The target is a DUF1850 domain-containing protein from Pseudomonadota, or possibly one domain of it. The binding site combines strands rich in tryptophan and aliphatic residues with neighboring loops, and the binder is a nanobody.

Target sequence: MSACLMIGGVALGLAAGTFELEWTHSVEKIGWRESWRVEDGALHLDEARVRGSGAGMEPGPEARLQNGWWVWAPGLSIPALDLAASGATGAGWRLCADGNCREIGTDPGKAIHLTPC

Starting nanobody: QVQLQESGGGLVQAGGSLRLSCTTSGFTSSIRIISWFRQAPGEEREFVGAIYPFTDMTYYADSVKGRFTISRDNAKNTFYLQMNSLKTEDTAVYYCAADALPFKSGGPGELYDYWGQGTQVTVSS

A model of the two together, with the target as the first chain:
């Protein structure tokens, strides 16, 4: 299955129709990972993960711990996604698709707009 | 988009308890994190605690662990900060904030995108 993702005005073909976002949350300092699917003119968030800390986190009934990550299935769909690009942490968002990863939003600027294309 | 409004602040004696509410509206199914922050006069904003609405997982700053509890109303889009064993150093304006889609905050270099206006908590000796 193939799809297309527009990243700040530049198109990216998606052979599997999916992409991953990976980042460290600037406030909580916890690693996040999200699995997204591009389908039917929308972005679908199929899975979310946060790095387990152990010390401050209490699991809810929906969360499962897998290899050091708390994992759940949000099941949300939205027409577009905006990624903040303030540059305060020195790292951007890591976007991975079809085995290839890229850093986006590493320089301060306008939010990076993601839409299906 | 998500909108947030705090309530429940006030004056309370040390050792007492107070419960703050954060009422959310708009596209609330997109909220990934609800966090509480506080800011005393002349101080930088301080993280208090957070809840992940999809899982009800919570975590807290060391300064409030064991005294503060974050919870959610199952029937409503309201999140609570239960503050027990209050100390004078807990005096601050308390804010709730959300990391929500479609705009992602809390990533590199950004604070949360959606903030309430704050509610004053004053703990007297």
């Amino acid at each position: 299955m193939s799809a297309c993702l527009m990243i700040g005005g530049v198109a990216l073909g998606l052979a599997a129709g999916t992409f991953e976002l990976e980042w460290t949350h600037s406030v909580e300092k916890i690693g996040w990972r999200e699995s997204w699917r591009v389908e039917d003119g929308a972005l679908h968030l199929d899975e979310a993960r946060v790095r387990g800390s152990g010390a401050g986190m209490e699991p809810g009934p929906e969360a499962r711990l897998q290899n050091g990550w708390w994992v759940w299935a949000p099941g949300l769909s939205i027409p577009a996604l905006d990624l903040a690009a303030s540059g305060a942490t020195g790292a951007g968002w890591r976007l991975c698709a079809d085995g290839n990863c890229r850093e986006i939003g590493t320089d301060p600027g306008k939010a990076i707009h993601l839409t299906p294309c | 988009q998500v909108q947030l409004q705090e309530s429940g602040g006030g004056l309370v004696q040390a050792g007492g308890s107070l419960r703050l509410s954060c009422t959310t509206s708009g596209f609330t199914s997109s909220i990934r994190i609800i966090s509480w922050f506080r800011q005393a006069p002349g101080e930088e904003r301080e993280f208090v605690g957070a809840i992940y609405p999809f899982t009800d997982m919570t975590y807290y700053a060391d300064s409030v662990k064991g005294r503060f509890t974050i919870s959610r109303d199952n029937a409503k889009n309201t999140f609570y900060l239960q503050m027990n064993s209050l100390k004078t150093e807990d005096t601050a304006v308390y804010y709730c904030a959300a990391d929500a889609l479609p705009f992602k905050s809390g990533g590199p270099g950004e604070l949360y995108d959606y903030w309430g206006q704050g509610t004053q908590v004053t703990v007297s000796s």

All structures and binding effects here are computed rather than measured. Numbering runs sequentially along each chain, with no antibody scheme. Mutations are always in the binder, and each mutant is built on and compared with the reference, the best design so far.

Problem: In CDR2, Y52 rests against target W32 and V50, and F54 against target W72, P74 and L76. What does Y52F+F54A do?

Solution: The calculation disfavors it. No reliable pose emerges, so contacts cannot tell us whether the missing hydroxyl or the missing ring matters more.

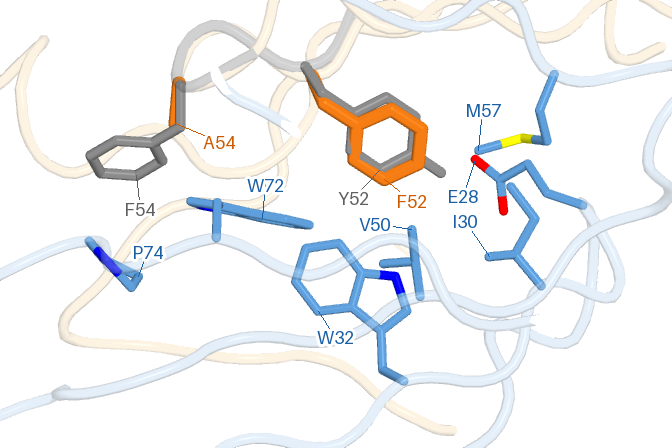
Y52F+F54A near target W32, V50 and W72, with old side chains gray, new ones orange and target residues blue. Here and below, any dashes link polar atoms that lie close in one sampled model; some don't hold up in repeat predictions, and the text doesn't count them.

Problem: Y112 in CDR3 touches target H25 and V27 and hydrogen-bonds to E28. How does Y112K fare?

Solution: It is expected to be a weaker binder. Lysine could in principle pair with E28, but without a dependable pose its contacts are unknown.

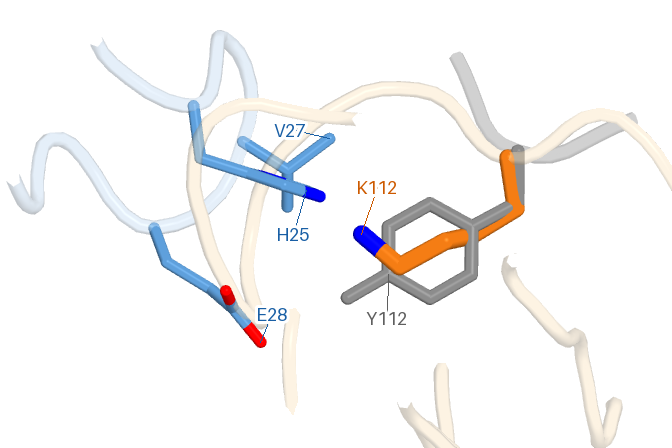
Y112K laid onto the reference's pose, beside target H25, V27 and E28.

Problem: In CDR3, P102 shares a backbone hydrogen bond with target D82, while E110 bonds through its backbone to target S26 and touches A84 and S86. What about P102I+E110Q?

Solution: The predicted effect is negative. The mutant gives up a rigid proline and a charge, but its placement is too uncertain to blame either.

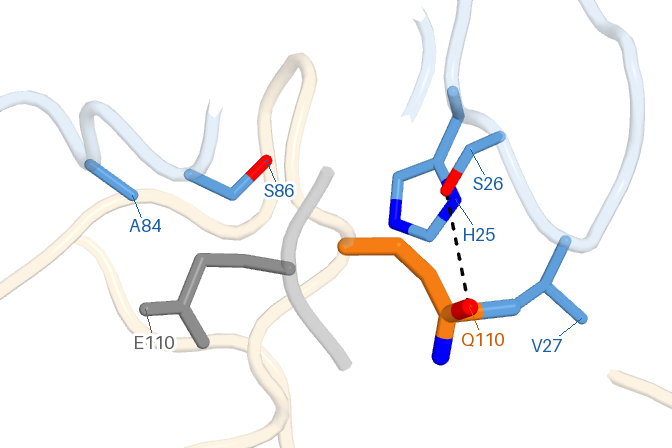
E110Q beside target S26, A84 and S86.

Problem: T55 in CDR2 lies against target A63 and W72. What follows from T55I?

Solution: The modelled interaction gets stronger, and this becomes the reference. I55 keeps both contacts and adds a backbone hydrogen bond with target G60, although some packing is lost elsewhere. A fully nonpolar side chain probably suits the alanine and tryptophan better than threonine's hydroxyl does.

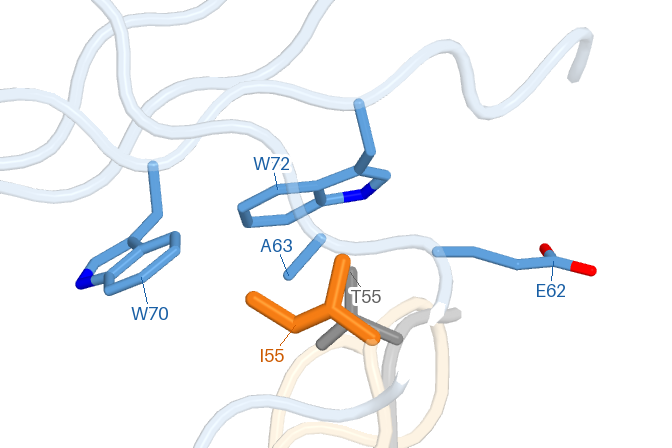
T55I beside target A63, W70 and W72.

Problem: Y52 lies on target W32 and V50. What happens with Y52P?

Solution: It is predicted to diminish binding. Proline touches target W72 instead, and binder I55 loses its bond to target G60. Despite added packing nearby, proline may cover too little of this patch and distort the loop.

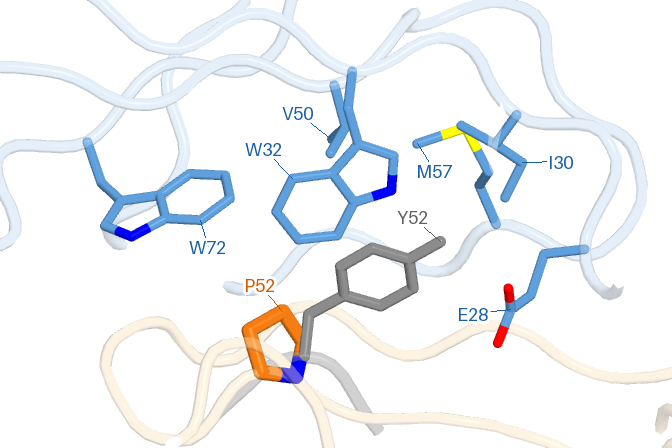
Y52P among target W32, V50 and W72.

Problem: Y59 in CDR2 contacts target E28, G56 and M57. Does Y59I change anything?

Solution: Predicted binding is about the same, so the reference stands. I59 keeps only the E28 contact, while binder L101 picks up target I78. The ring's wider reach appears dispensable.

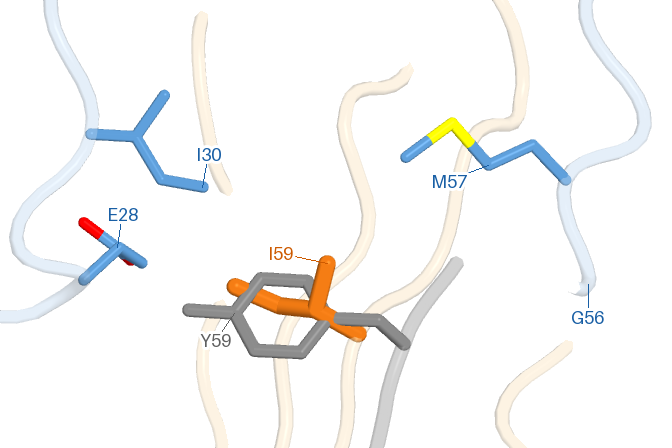
Y59I near target E28, G56 and M57.

Problem: I33 in CDR1 sits against target H25 and W32, and P102 now only grazes target D82. How does I33E+P102T compare?

Solution: This pair is disfavored by the calculation. T102 touches target I78 and makes a backbone bond with D82, but E33 loses isoleucine's packing and lands near the likewise negative target E28. Binder D99 also loses its hydrogen bond to target H25. Charge repulsion is a plausible cause, though neither mutation is tested alone.

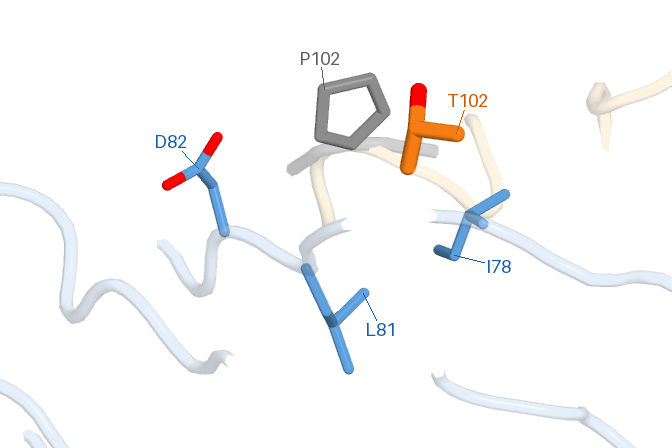
P102T near target I78, L81 and D82.

Problem: L111 in CDR3 brushes target S26 and V27, and Y112 meets target H25, V27 and E28. What comes of L111T+Y112H?

Solution: The modelled interaction holds roughly level, and neither mutation is kept. T111 has no lasting contact and H112 only skims H25. New packing of binder F47 on target E28 and binder P108 on target A91 may compensate.

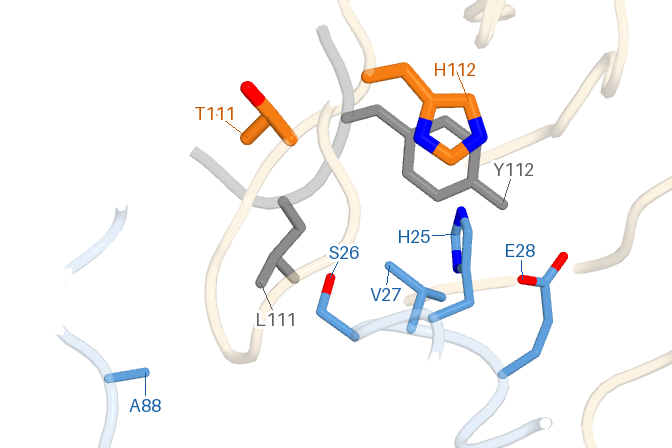
L111T+Y112H around target H25, S26, V27 and E28.

Problem: S30 in CDR1 just reaches target L76. What is the effect of S30G?

Solution: The predicted effect is neutral, so serine stays. Glycine makes the same faint contact, suggesting that this side chain contributes little.

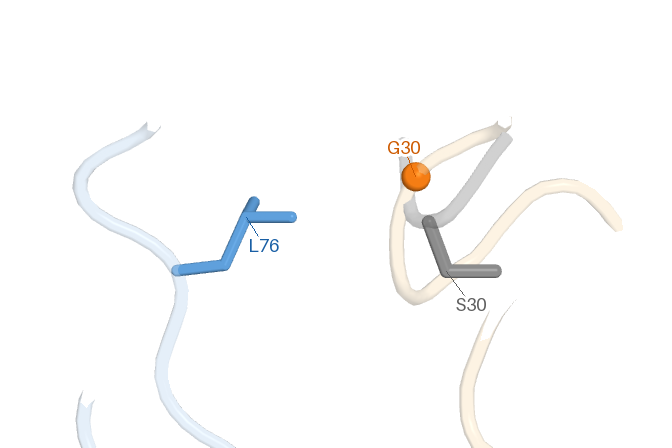
S30G beside target L76.

Problem: Y52 still covers target W32 and V50, while G107 in CDR3 has no persistent partner. Where does Y52I+G107S land?

Solution: It is favored by the calculation, and both mutations enter the reference. I52 keeps W32 and V50 and adds target W72, whereas S107 finds no stable contact in this model. Binder Y59 regains target I30, and binder Y112 loses its bond to target E28. Branched isoleucine may fit the hydrophobic patch better, but the two mutations cannot be credited separately.

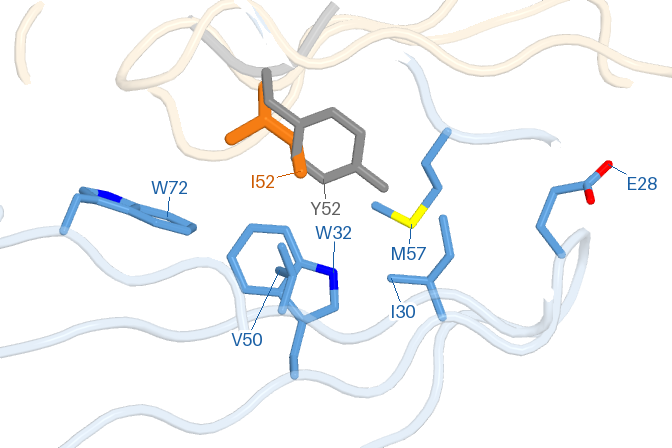
Y52I among target W32, V50 and W72.

Problem: L111 now leans on target S86. What does L111V do?

Solution: Computed binding hardly moves, and leucine is retained. The shorter valine loses that contact, which seems to matter little.

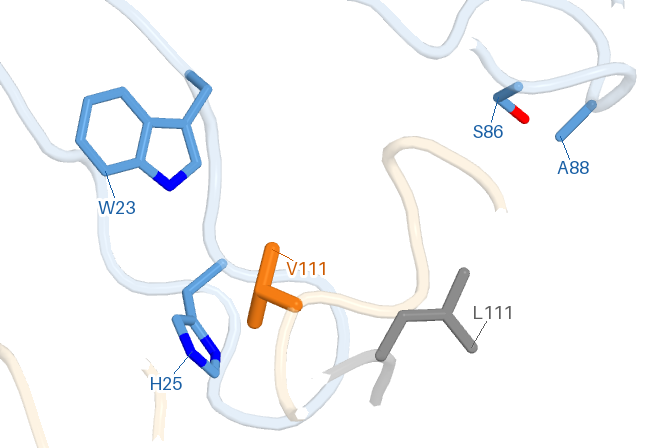
L111V near target H25, S86 and A88.

Problem: F54 touches target W72 and P74, while I55 touches W72 and bonds to target G60. How about F54A+I55V?

Solution: The modelled interaction gets weaker. A54 keeps W72 but loses P74, and V55 keeps its contacts while adding target A63. Trimming both neighbors may thin the packing around W72, though the contacts give no clear explanation.

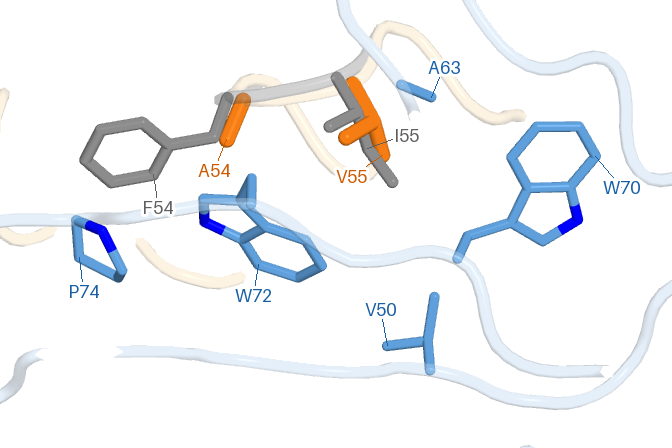
F54A+I55V near target A63, W72 and P74.

Problem: I33 nestles against target H25 and W32. What does an aromatic ring do there, in I33F?

Solution: This mutant is expected to be a weaker binder. F33 has the same partners, and binder S35 gains a hydrogen bond to target E28, so the contacts do not explain the result. The ring may be too bulky.

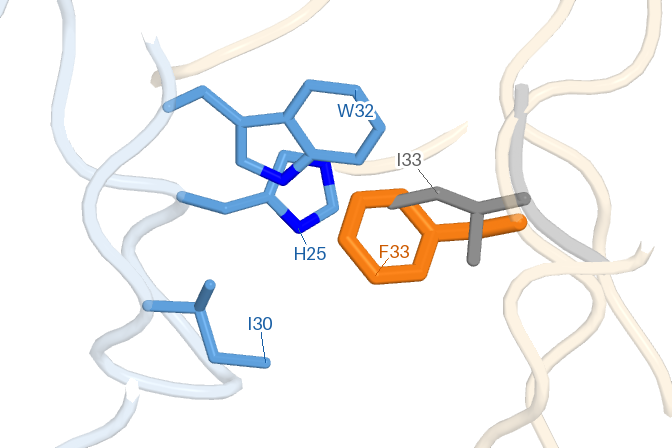
I33F beside target H25, I30 and W32.

Problem: F54 remains against target W72 and P74. What happens when F54G removes its side chain?

Solution: The mutation is predicted to boost binding and joins the reference. G54 only grazes W72, so added contact is not the reason. Glycine may allow a backbone shape that is harder for phenylalanine or alanine to adopt, although F54A appears only alongside other mutations.

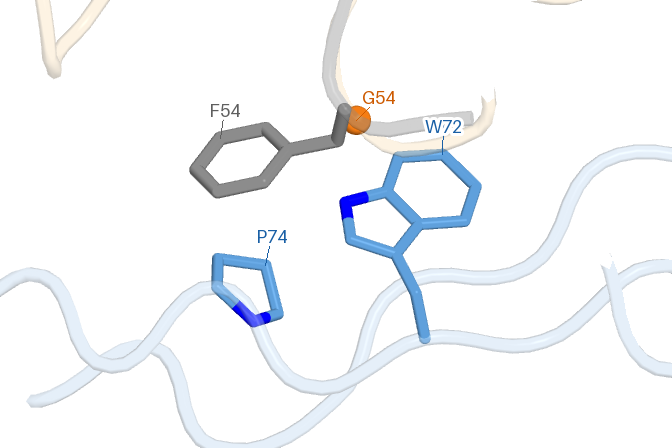
F54G beside target W72 and P74.

Problem: Y59 now contacts target E28, I30 and M57, and P108 in CDR3 lightly touches target S26. How does Y59F+P108I perform?

Solution: The calculation finds little difference, leaving the reference in place. F59 keeps the same partners and I108 has no regular contact, so the tyrosine hydroxyl and the proline both look optional.

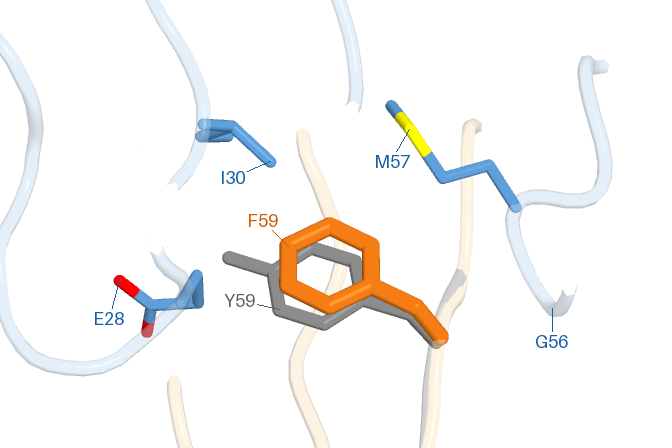
Y59F near target E28, I30 and M57.

The best design overall is Y52I+F54G+T55I+G107S. It is predicted to bind far better than the start, with moderate confidence in the modelled interface.

Final nanobody: QVQLQESGGGLVQAGGSLRLSCTTSGFTSSIRIISWFRQAPGEEREFVGAIIPGIDMTYYADSVKGRFTISRDNAKNTFYLQMNSLKTEDTAVYYCAADALPFKSGSPGELYDYWGQGTQVTVSS

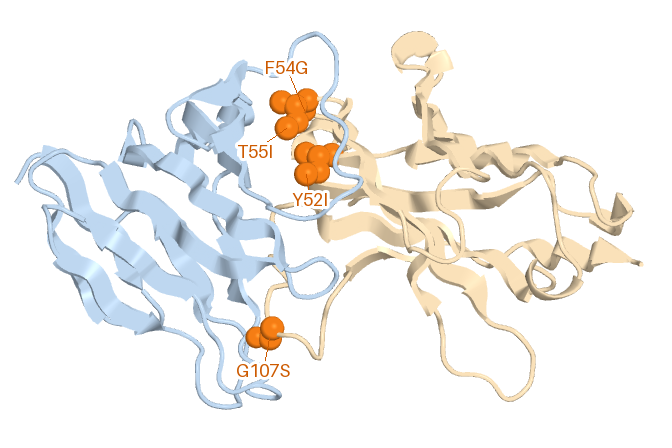
The whole final complex, with the target pale blue, the binder pale orange and side chains that differ from the start as orange spheres.

What does this target want from a binder? In CDR2, the predictions favor branched hydrophobic side chains at 52, facing target W32, V50 and W72, and at 55, facing target A63, W70 and W72, with glycine at 54. Backbone hydrogen bonds tie this loop to target E58 and G60.

The favored design also keeps I33 against target H25 and W32, and several contacts that no mutation tests directly. Binder R32 forms a salt bridge with target E34, binder D99 bonds to target H25, and binder K104 lies against target W23, L83 and W93 while its backbone pairs with D82 and A84.

Binder positions 30, 59, 108 and 111 appear tolerant of the substitutions tried. The predictions argue against proline at 52, phenylalanine at 33 and lysine at 112. Less certainly, because the evidence comes from paired mutations, they also discourage a negative charge at 33, alanine at 54 and replacing P102.